# A minibinder for a Serinicoccus leucine rich repeat variant

The target is a leucine rich repeat variant from Serinicoccus, possibly one domain of the full protein.

Target sequence: MSCVTFLTDEQRRRLHLAALDGTPVSTFRSPEVTGSTLRRLRALAQDPRPGIRASAAAHRHAPADLLHTLADDEDTRVRVALARNAWAGPDLLDRLAGDAAAAVRQWVAVHPAAPAQARKRLAQDEDPQVRAVLAMVTSSR

Starting binder: SEEEEETALEYLGQRLKLIAYEYEDEAKAKGGVEENLKYGKAAMRALLKEFLADKGAPPSSPFGRRAVKIKNRVIASFTRRIRAI

Predicted starting complex, target first:
């Protein structure tokens, strides 16, 4: 289990909005991932420490194949980092909506790119907190 | 816990360095050293803000001060390297 305590609903919402709104991508030119950065990401993704693998999982523009490999990571912290990645695509989020860890599914529920089919499954999730955070996000849209 | 905090700070450092490397590589490939320096710093400051919000830790807290120091070290190193291009 991740050592990070679950945020309150308001903290989760604020972080989510800050990840999207407080990173002013439209005013900052984001470079493309270079070959050297890709090699660094692949090396970080194989580090024995899950906190370090999570840094690769959280990186913007990480290649989709790397992110899908990290979705198989044994440590929930790594998979939570994927679910929190603002650049995570809908296919990855759909996969993570079925994750065994409720913490991962909770983060998918608040992710703006989560596809409709994932949200439908999460609305009937066995974990009441997953259902609660999804309802909160849906009602505030 | 202190172990959780150490892991979180190492995570922050790695993410900041990845941003720095991307802007350095862009400057090496296409020029625009001062533009990339400006945008790289801005991206790193935004990341720190997100990180501290996620942890519920203001920058003035003991944990927040450690995070700010890491960001400052990465920015200083980034500034030196990109200007040496």
């Amino acid at each position: 289990m991740s050592c990070v305590t679950f945020l309150t609903d308001e903290q989760r919402r604020r972080l989510h909005l800050a990840a999207l709104d407080g990173t002013p991508v439209s005013t900052f030119r984001s470079p493309e991932v270079t070959g050297s950065t890709l090699r660094r990401l692949r090396a970080l993704a194989q580090d024995p420490r899950p906190g370090i693998r999570a840094s690769a999982a959280a990186h913007r523009h990480a290649p989709a194949d790397l992110l899908h490999t990290l979705a198989d990571d044994e440590d929930t912290r790594v998979r939570v980092a994927l679910a929190r990645n603002a650049w995570a695509g809908p296919d990855l989020l759909d996969r993570l909506a079925g994750d065994a860890a409720a913490a991962v599914r909770q983060w998918v529920a608040v992710h703006p790119a989560a596809p409709a089919q994932a949200r439908k499954r999460l609305a009937q999730d066995e974990d009441p907190q997953v259902r609660a955070v999804l309802a909160m996000v849906t009602s505030s849209r | 816990s202190e172990e959780e905090e150490e892991t979180a700070l190492e995570y922050l450092g790695q993410r900041l360095k990845l941003i720095a490397y991307e802007y350095e590589d862009e400057a090496k490939a296409k020029g625009g050293v001062e533009e990339n320096l400006k945008y790289g710093k801005a991206a790193m400051r935004a990341l720190l803000k997100e990180f501290l919000a996620d942890k519920g830790a203001p920058p003035s807290s003991p944990f927040g001060r450690r995070a700010v120091k890491i960001k400052n070290r990465v920015i200083a190193s980034f500034t030196r390297r990109i200007r040496a291009i």

All structures and effects on binding described here are a computer model's predictions, not measurements.

## Binder position 22 and the interface margins

In round 1, changing the binder's Glu22 to Asp is predicted to give much better binding. Glu22, on helix 1, lies against the target's Thr37, hydrogen bonds to His59 and forms a salt bridge with Arg60. Asp gives up that bridge but hydrogen bonds to both Thr37 and His59 and touches Pro31.

The binder also shifts. Its Glu3 and Thr7 engage the target's Arg77, while its Glu10 loses a salt bridge to the target's Arg49. The gain may therefore owe as much to the new placement as to Asp itself. This design becomes the current lead.

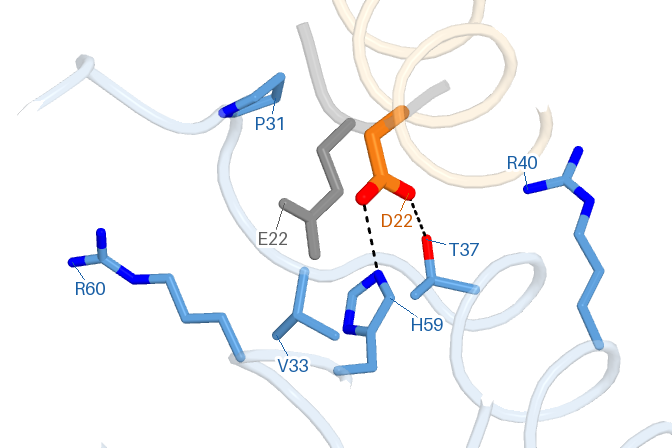
Binder Glu22 to Asp near the target's Pro31, Thr37, His59 and Arg60, with the old side chain gray, the new one orange and target residues blue. Throughout, dashed lines are the polar contacts of just the one model drawn; the text follows the consensus of the predictions, so the two can differ.

Round 2 takes Asp22 to Leu, which the calculation strongly disfavors. The model cannot place this variant reliably, so its contacts are unknown. Leu is close to Asp in shape but cannot hydrogen bond to the target's Thr37 or His59, suggesting that this site needs polarity. Asp stays.

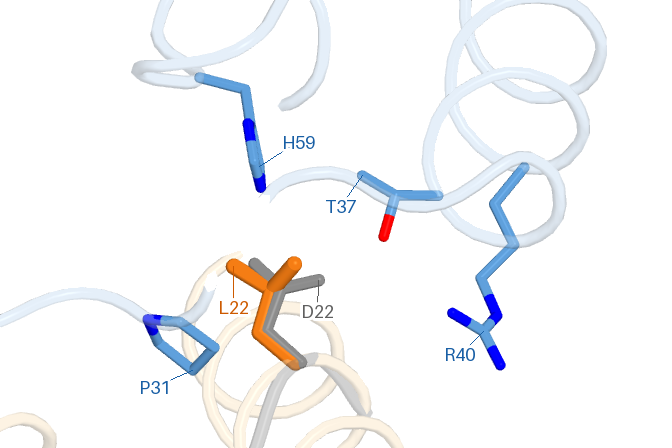
Binder Asp22 to Leu, overlaid on the lead's pose beside the target's Pro31, Thr37 and His59.

Round 3 combines Asp25 to Ala with Asp54 to Val, and is expected to hurt badly. In the lead, Asp25 on helix 1 pairs with the target's Arg40, and Asp54 on helix 2 with its Arg84. Neither replacement can form a salt bridge, and no dependable binding mode emerges. We cannot tell which loss matters more, and both aspartates remain.

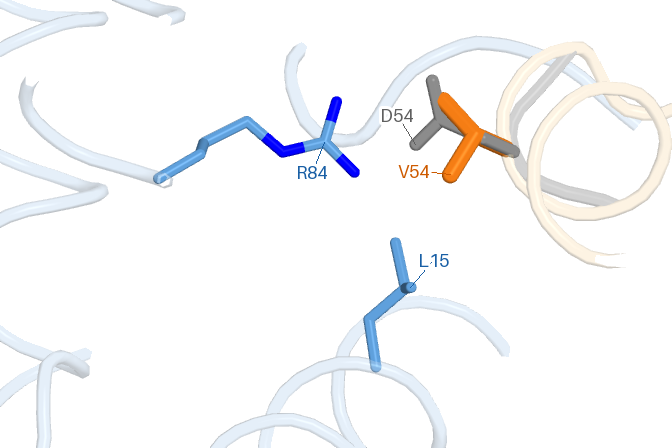
Binder Asp54 to Val, overlaid on the lead's pose near the target's Leu15 and Arg84.

With Gly56 to Trp in round 4, the binder is far less likely to bind, by the model. Gly56 sits in a loop with no lasting target contact, and the variant's placement is uncertain, so contacts offer no explanation. Glycine allows backbone angles that other residues resist, and a bulky replacement might distort the loop. The substitution is dropped.

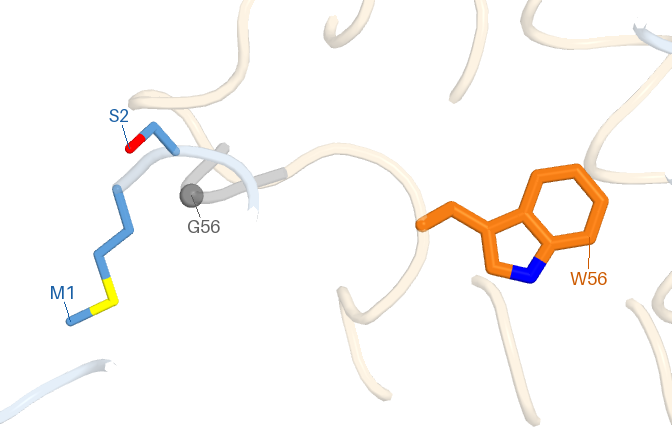
Binder Gly56 to Trp, overlaid on the lead's pose near the target's Met1 and Ser2.

Round 5, Asp22 to Met, is predicted to bind much worse and is set aside. Again the model finds no convincing arrangement. Met is more flexible than Leu, but it is just as poor a substitute for a carboxylate that hydrogen bonds to the target's Thr37 and His59.

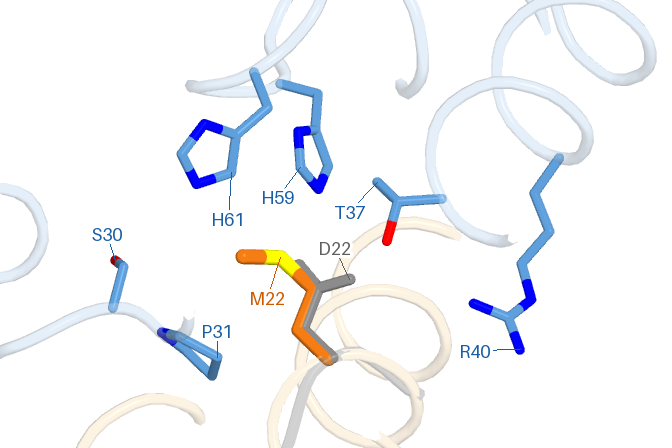
Binder Asp22 to Met, overlaid on the lead's pose among the target's Pro31, Thr37, Arg40 and His59.

## Along the face of helix 1

Round 6 pairs Tyr11 to Leu with Gln14 to Arg, a combination heavily disfavored by the calculation. In the lead, Tyr11 covers the target's Gly51, Ala54, Ser55 and Ala58, while Gln14 fits against Leu44, Ile52 and Ser55. The variant has no trustworthy docked position. Losing the ring or adding a long, charged side chain could each be responsible, and neither change is kept.

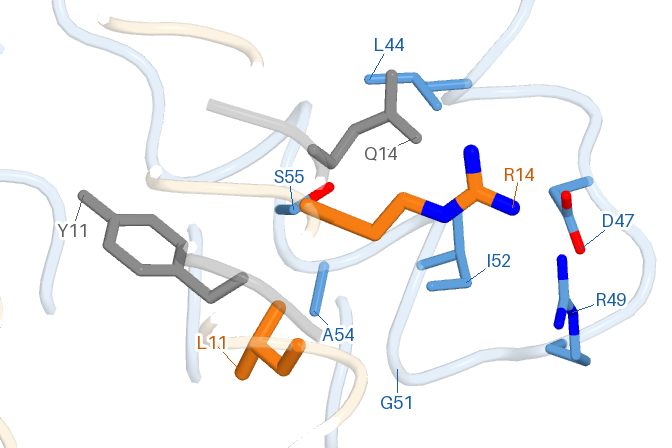
Binder Tyr11 to Leu and Gln14 to Arg, with the target's Leu44, Gly51, Ile52, Ala54 and Ser55.

Round 7 makes Tyr11 to Leu alone, and this too is expected to hurt greatly, leaving the binder's placement unresolved. The target's small residues here probably form a shallow surface that a flat ring covers better than a branched chain. Tyr stays. Since Leu is enough to produce a large predicted loss, round 6 says little about Arg14.

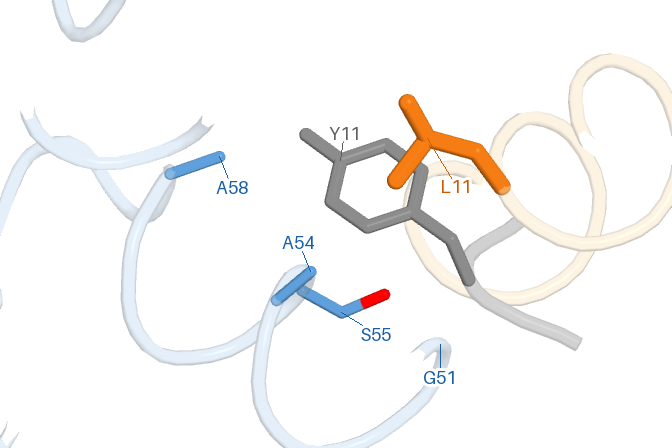
Binder Tyr11 to Leu beside the target's Gly51, Ala54, Ser55 and Ala58.

Shortening Gln14 to Asn in round 8 gives much worse predicted binding. Asn still touches the target's Leu44 but no longer reaches Ile52 or Ser55. The binder moves, regaining the salt bridge from its Glu10 to the target's Arg49 but losing its hold on Arg77 and Pro50. The amide is unchanged, so reach appears to matter, and Gln is retained.

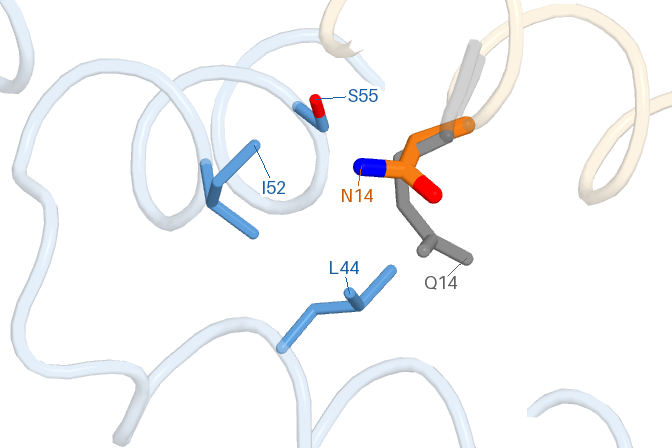
Binder Gln14 to Asn with the target's Leu44, Ile52 and Ser55.

Round 9 brings Glu3 to Tyr together with Asp22 to Trp, and the model rates binding as far less likely. The pair removes the charge that binds the target's Arg77 and the carboxylate facing Thr37 and His59. No reliable complex results. This fits the other nonpolar substitutions at position 22, though the effect of Tyr3 cannot be separated. The lead is unchanged.

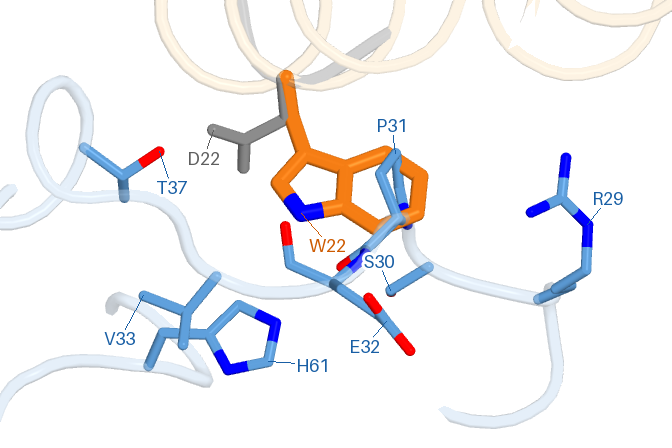
Binder Asp22 to Trp, overlaid on the lead's pose near the target's Pro31, Val33 and Thr37.

In round 10, Tyr21 to Glu with Tyr23 to Phe is strongly disfavored. The lead's Tyr21 rests against the target's Arg40, and its Tyr23 touches Pro31 and hydrogen bonds to the backbone of Arg29. Glu removes one ring, and Phe removes the other's hydroxyl. With the variant's position in doubt, either could explain the result, and both tyrosines stay.

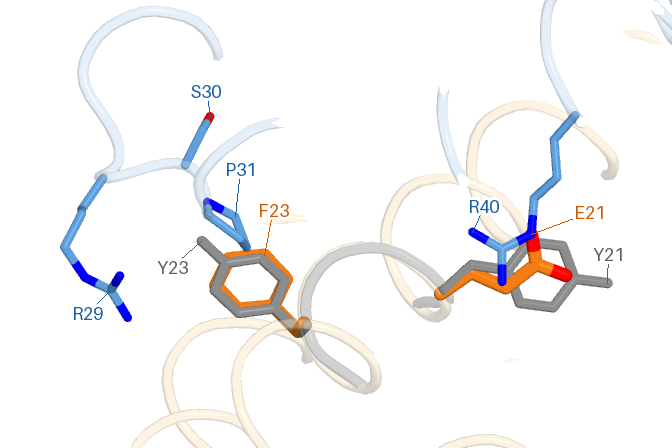
Binder Tyr21 to Glu and Tyr23 to Phe, overlaid on the lead's pose by the target's Arg29, Pro31 and Arg40.

## Helix 2 and the polar contacts of helix 1

Round 11 changes Glu50 to Arg and is predicted to bind better. Glu50, on helix 2, only grazes the target's Pro24. Arg lies against the target's Ala18 and hydrogen bonds to the backbone of Ala18 and Leu20. The likely reason is that its long side chain can donate hydrogen bonds to backbone carbonyls, which Glu cannot. This becomes the current lead.

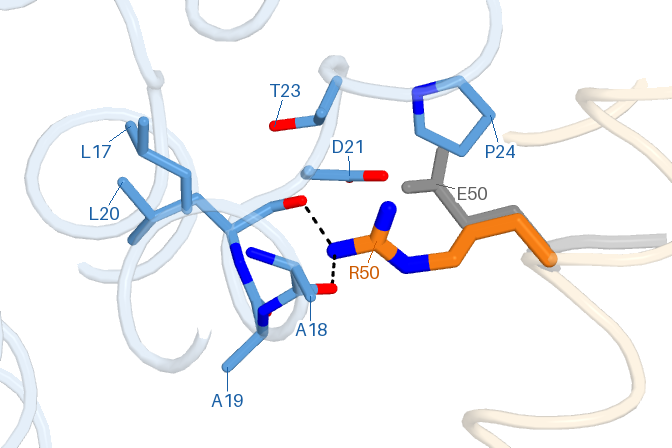
Binder Glu50 to Arg near the target's Ala18, Leu20 and Pro24.

Round 12, Glu10 to Ala, leaves predicted binding about the same. In the lead, Glu10 touches the target's Arg49 without forming a salt bridge, whereas Ala just brushes Ile52. That contact seems to contribute little. The lead keeps Glu.

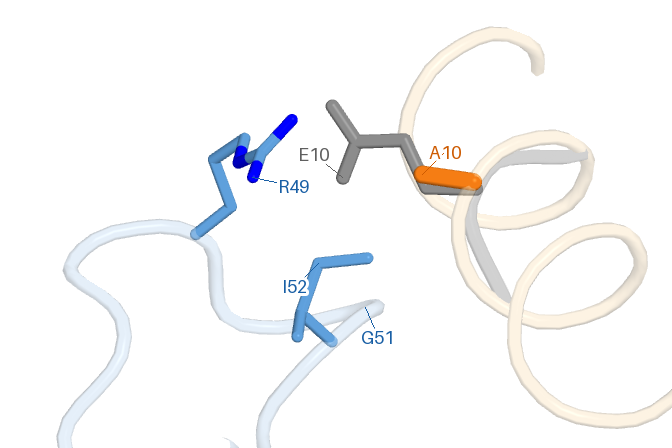
Binder Glu10 to Ala near the target's Arg49 and Ile52.

Round 13 combines Asp22 to Glu with Leu47 to Met, and the calculation favors it. The restored Glu22 keeps the hydrogen bond to the target's His59 and packs against Pro31 and Thr37. Neither Leu nor Met at position 47, on helix 2, holds a steady target contact. Elsewhere, the binder's Arg50 gains a hydrogen bond to the backbone of the target's Thr23, while its Tyr39 loses touch with Arg29.

Neither substitution can be credited alone, and both enter the current lead. Glu22 now coexists with the Arg77 contacts gained in round 1, so that round does not establish that shorter is always better here.

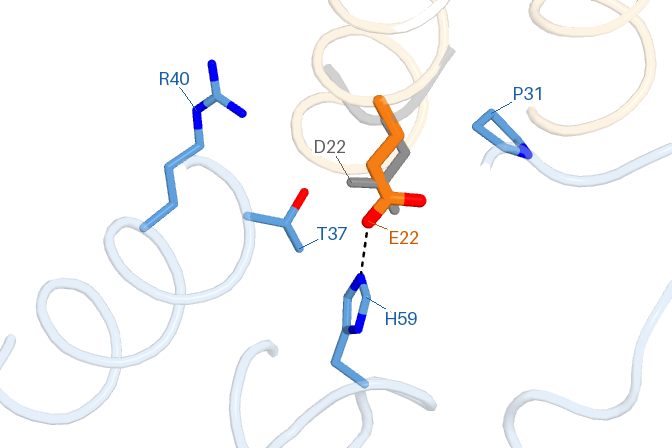
Binder Asp22 to Glu with the target's Pro31, Thr37 and His59.

## Packing against the target's helices

Gln14 to His with Ala53 to Val, in round 14, is expected to hurt. His keeps contact with the target's Leu44 and Ile52 but, like Asn, misses Ser55. Position 53 stays clear of the target with either residue. The binder's Arg50 loses its bond to the target's Thr23, although its Asp25 gains one to Thr34. A poorer fit at position 14 is plausible, but Val53 may contribute. Neither is adopted.

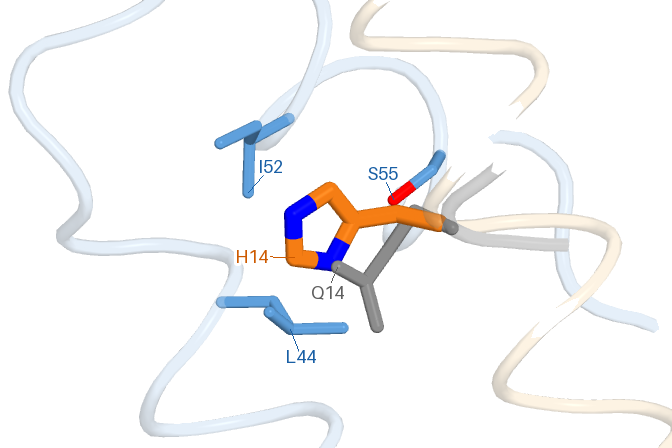
Binder Gln14 to His beside the target's Leu44, Ile52 and Ser55.

After Leu18 to His in round 15, the binder is less likely to bind, by the model. Leu18 nestles among the target's Arg40, Leu41, Leu44 and His59. His keeps only the last of these and adds a hydrogen bond to Ser55, while the binder's Ala42 parts from the target's Phe28. The new bond apparently does not repay the lost hydrophobic packing, so Leu stays.

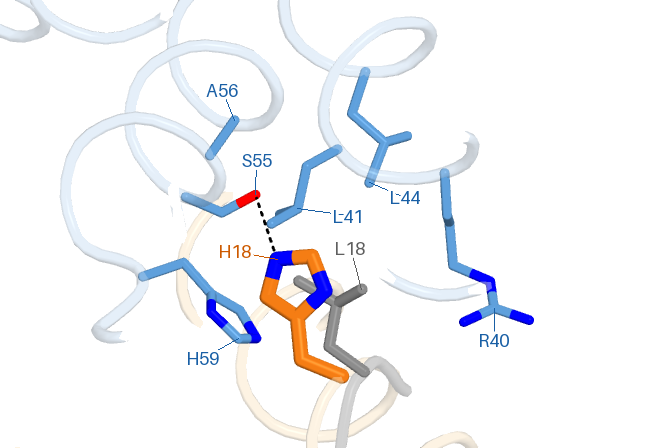
Binder Leu18 to His among the target's Arg40, Leu41, Leu44, Ser55 and His59.

Round 16 takes Thr7 to Trp, with essentially no change in predicted binding. Thr7 touches the target's Pro50 and hydrogen bonds to Arg77. Trp touches both and extends over Gly51 and Ala54, but gives up the hydrogen bond. The gain and loss may cancel, and Thr is kept.

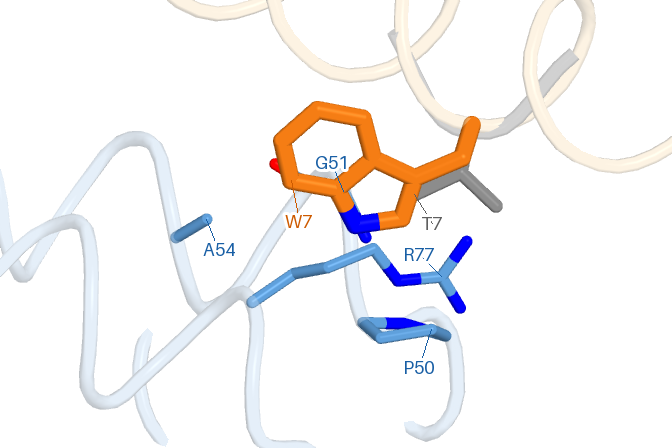
Binder Thr7 to Trp with the target's Pro50, Gly51, Ala54 and Arg77.

## The whole interface

The best design overall comes from round 13: SEEEEETALEYLGQRLKLIAYEYEDEAKAKGGVEENLKYGKAAMRAMLKRFLADKGAPPSSPFGRRAVKIKNRVIASFTRRIRAI

It differs from the start only by Leu47 to Met and Glu50 to Arg, since position 22 returns to Glu. It is predicted to bind much better than the start, and the model is confident in its interface.

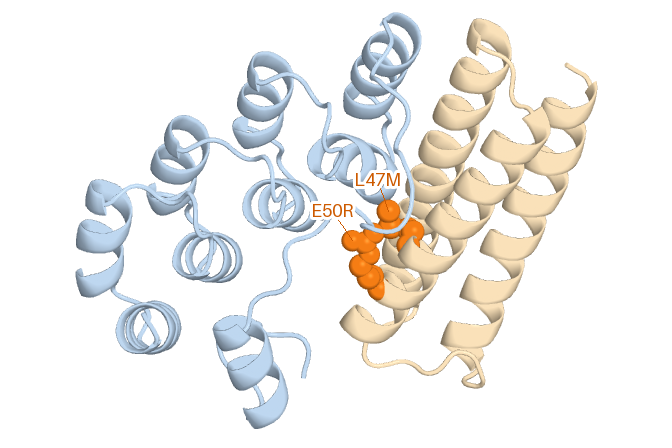
The final complex, with the target pale blue, the binder pale orange and side chains that differ from the start as orange spheres.

Against this target, the predictions favor a helix 1 that combines close packing with polar anchors. They favor aromatic Tyr11 over the target's Gly51 to Ala58, Gln14 reaching Leu44, Ile52 and Ser55, and hydrophobic Leu18 against Leu41 and Leu44. Binder position 22 does best with Asp or Glu hydrogen bonded to the target's His59. On helix 2, Arg50 is favored as a donor to the target's backbone, while Tyr39, Ala42 and Ala43, none of them varied, surround the target's Phe28.

The binder's Glu3, Asp25 and Asp54 pair with the target's Arg77, Arg40 and Arg84. These acids, along with Tyr21 and Tyr23, look worth keeping, though each is tested only in combination. Binder positions 7 and 10 tolerate the substitutions tried. The predictions argue against nonpolar residues at position 22, Leu at 11, a shortened side chain at 14, His at 18 and Trp in place of the loop's Gly56.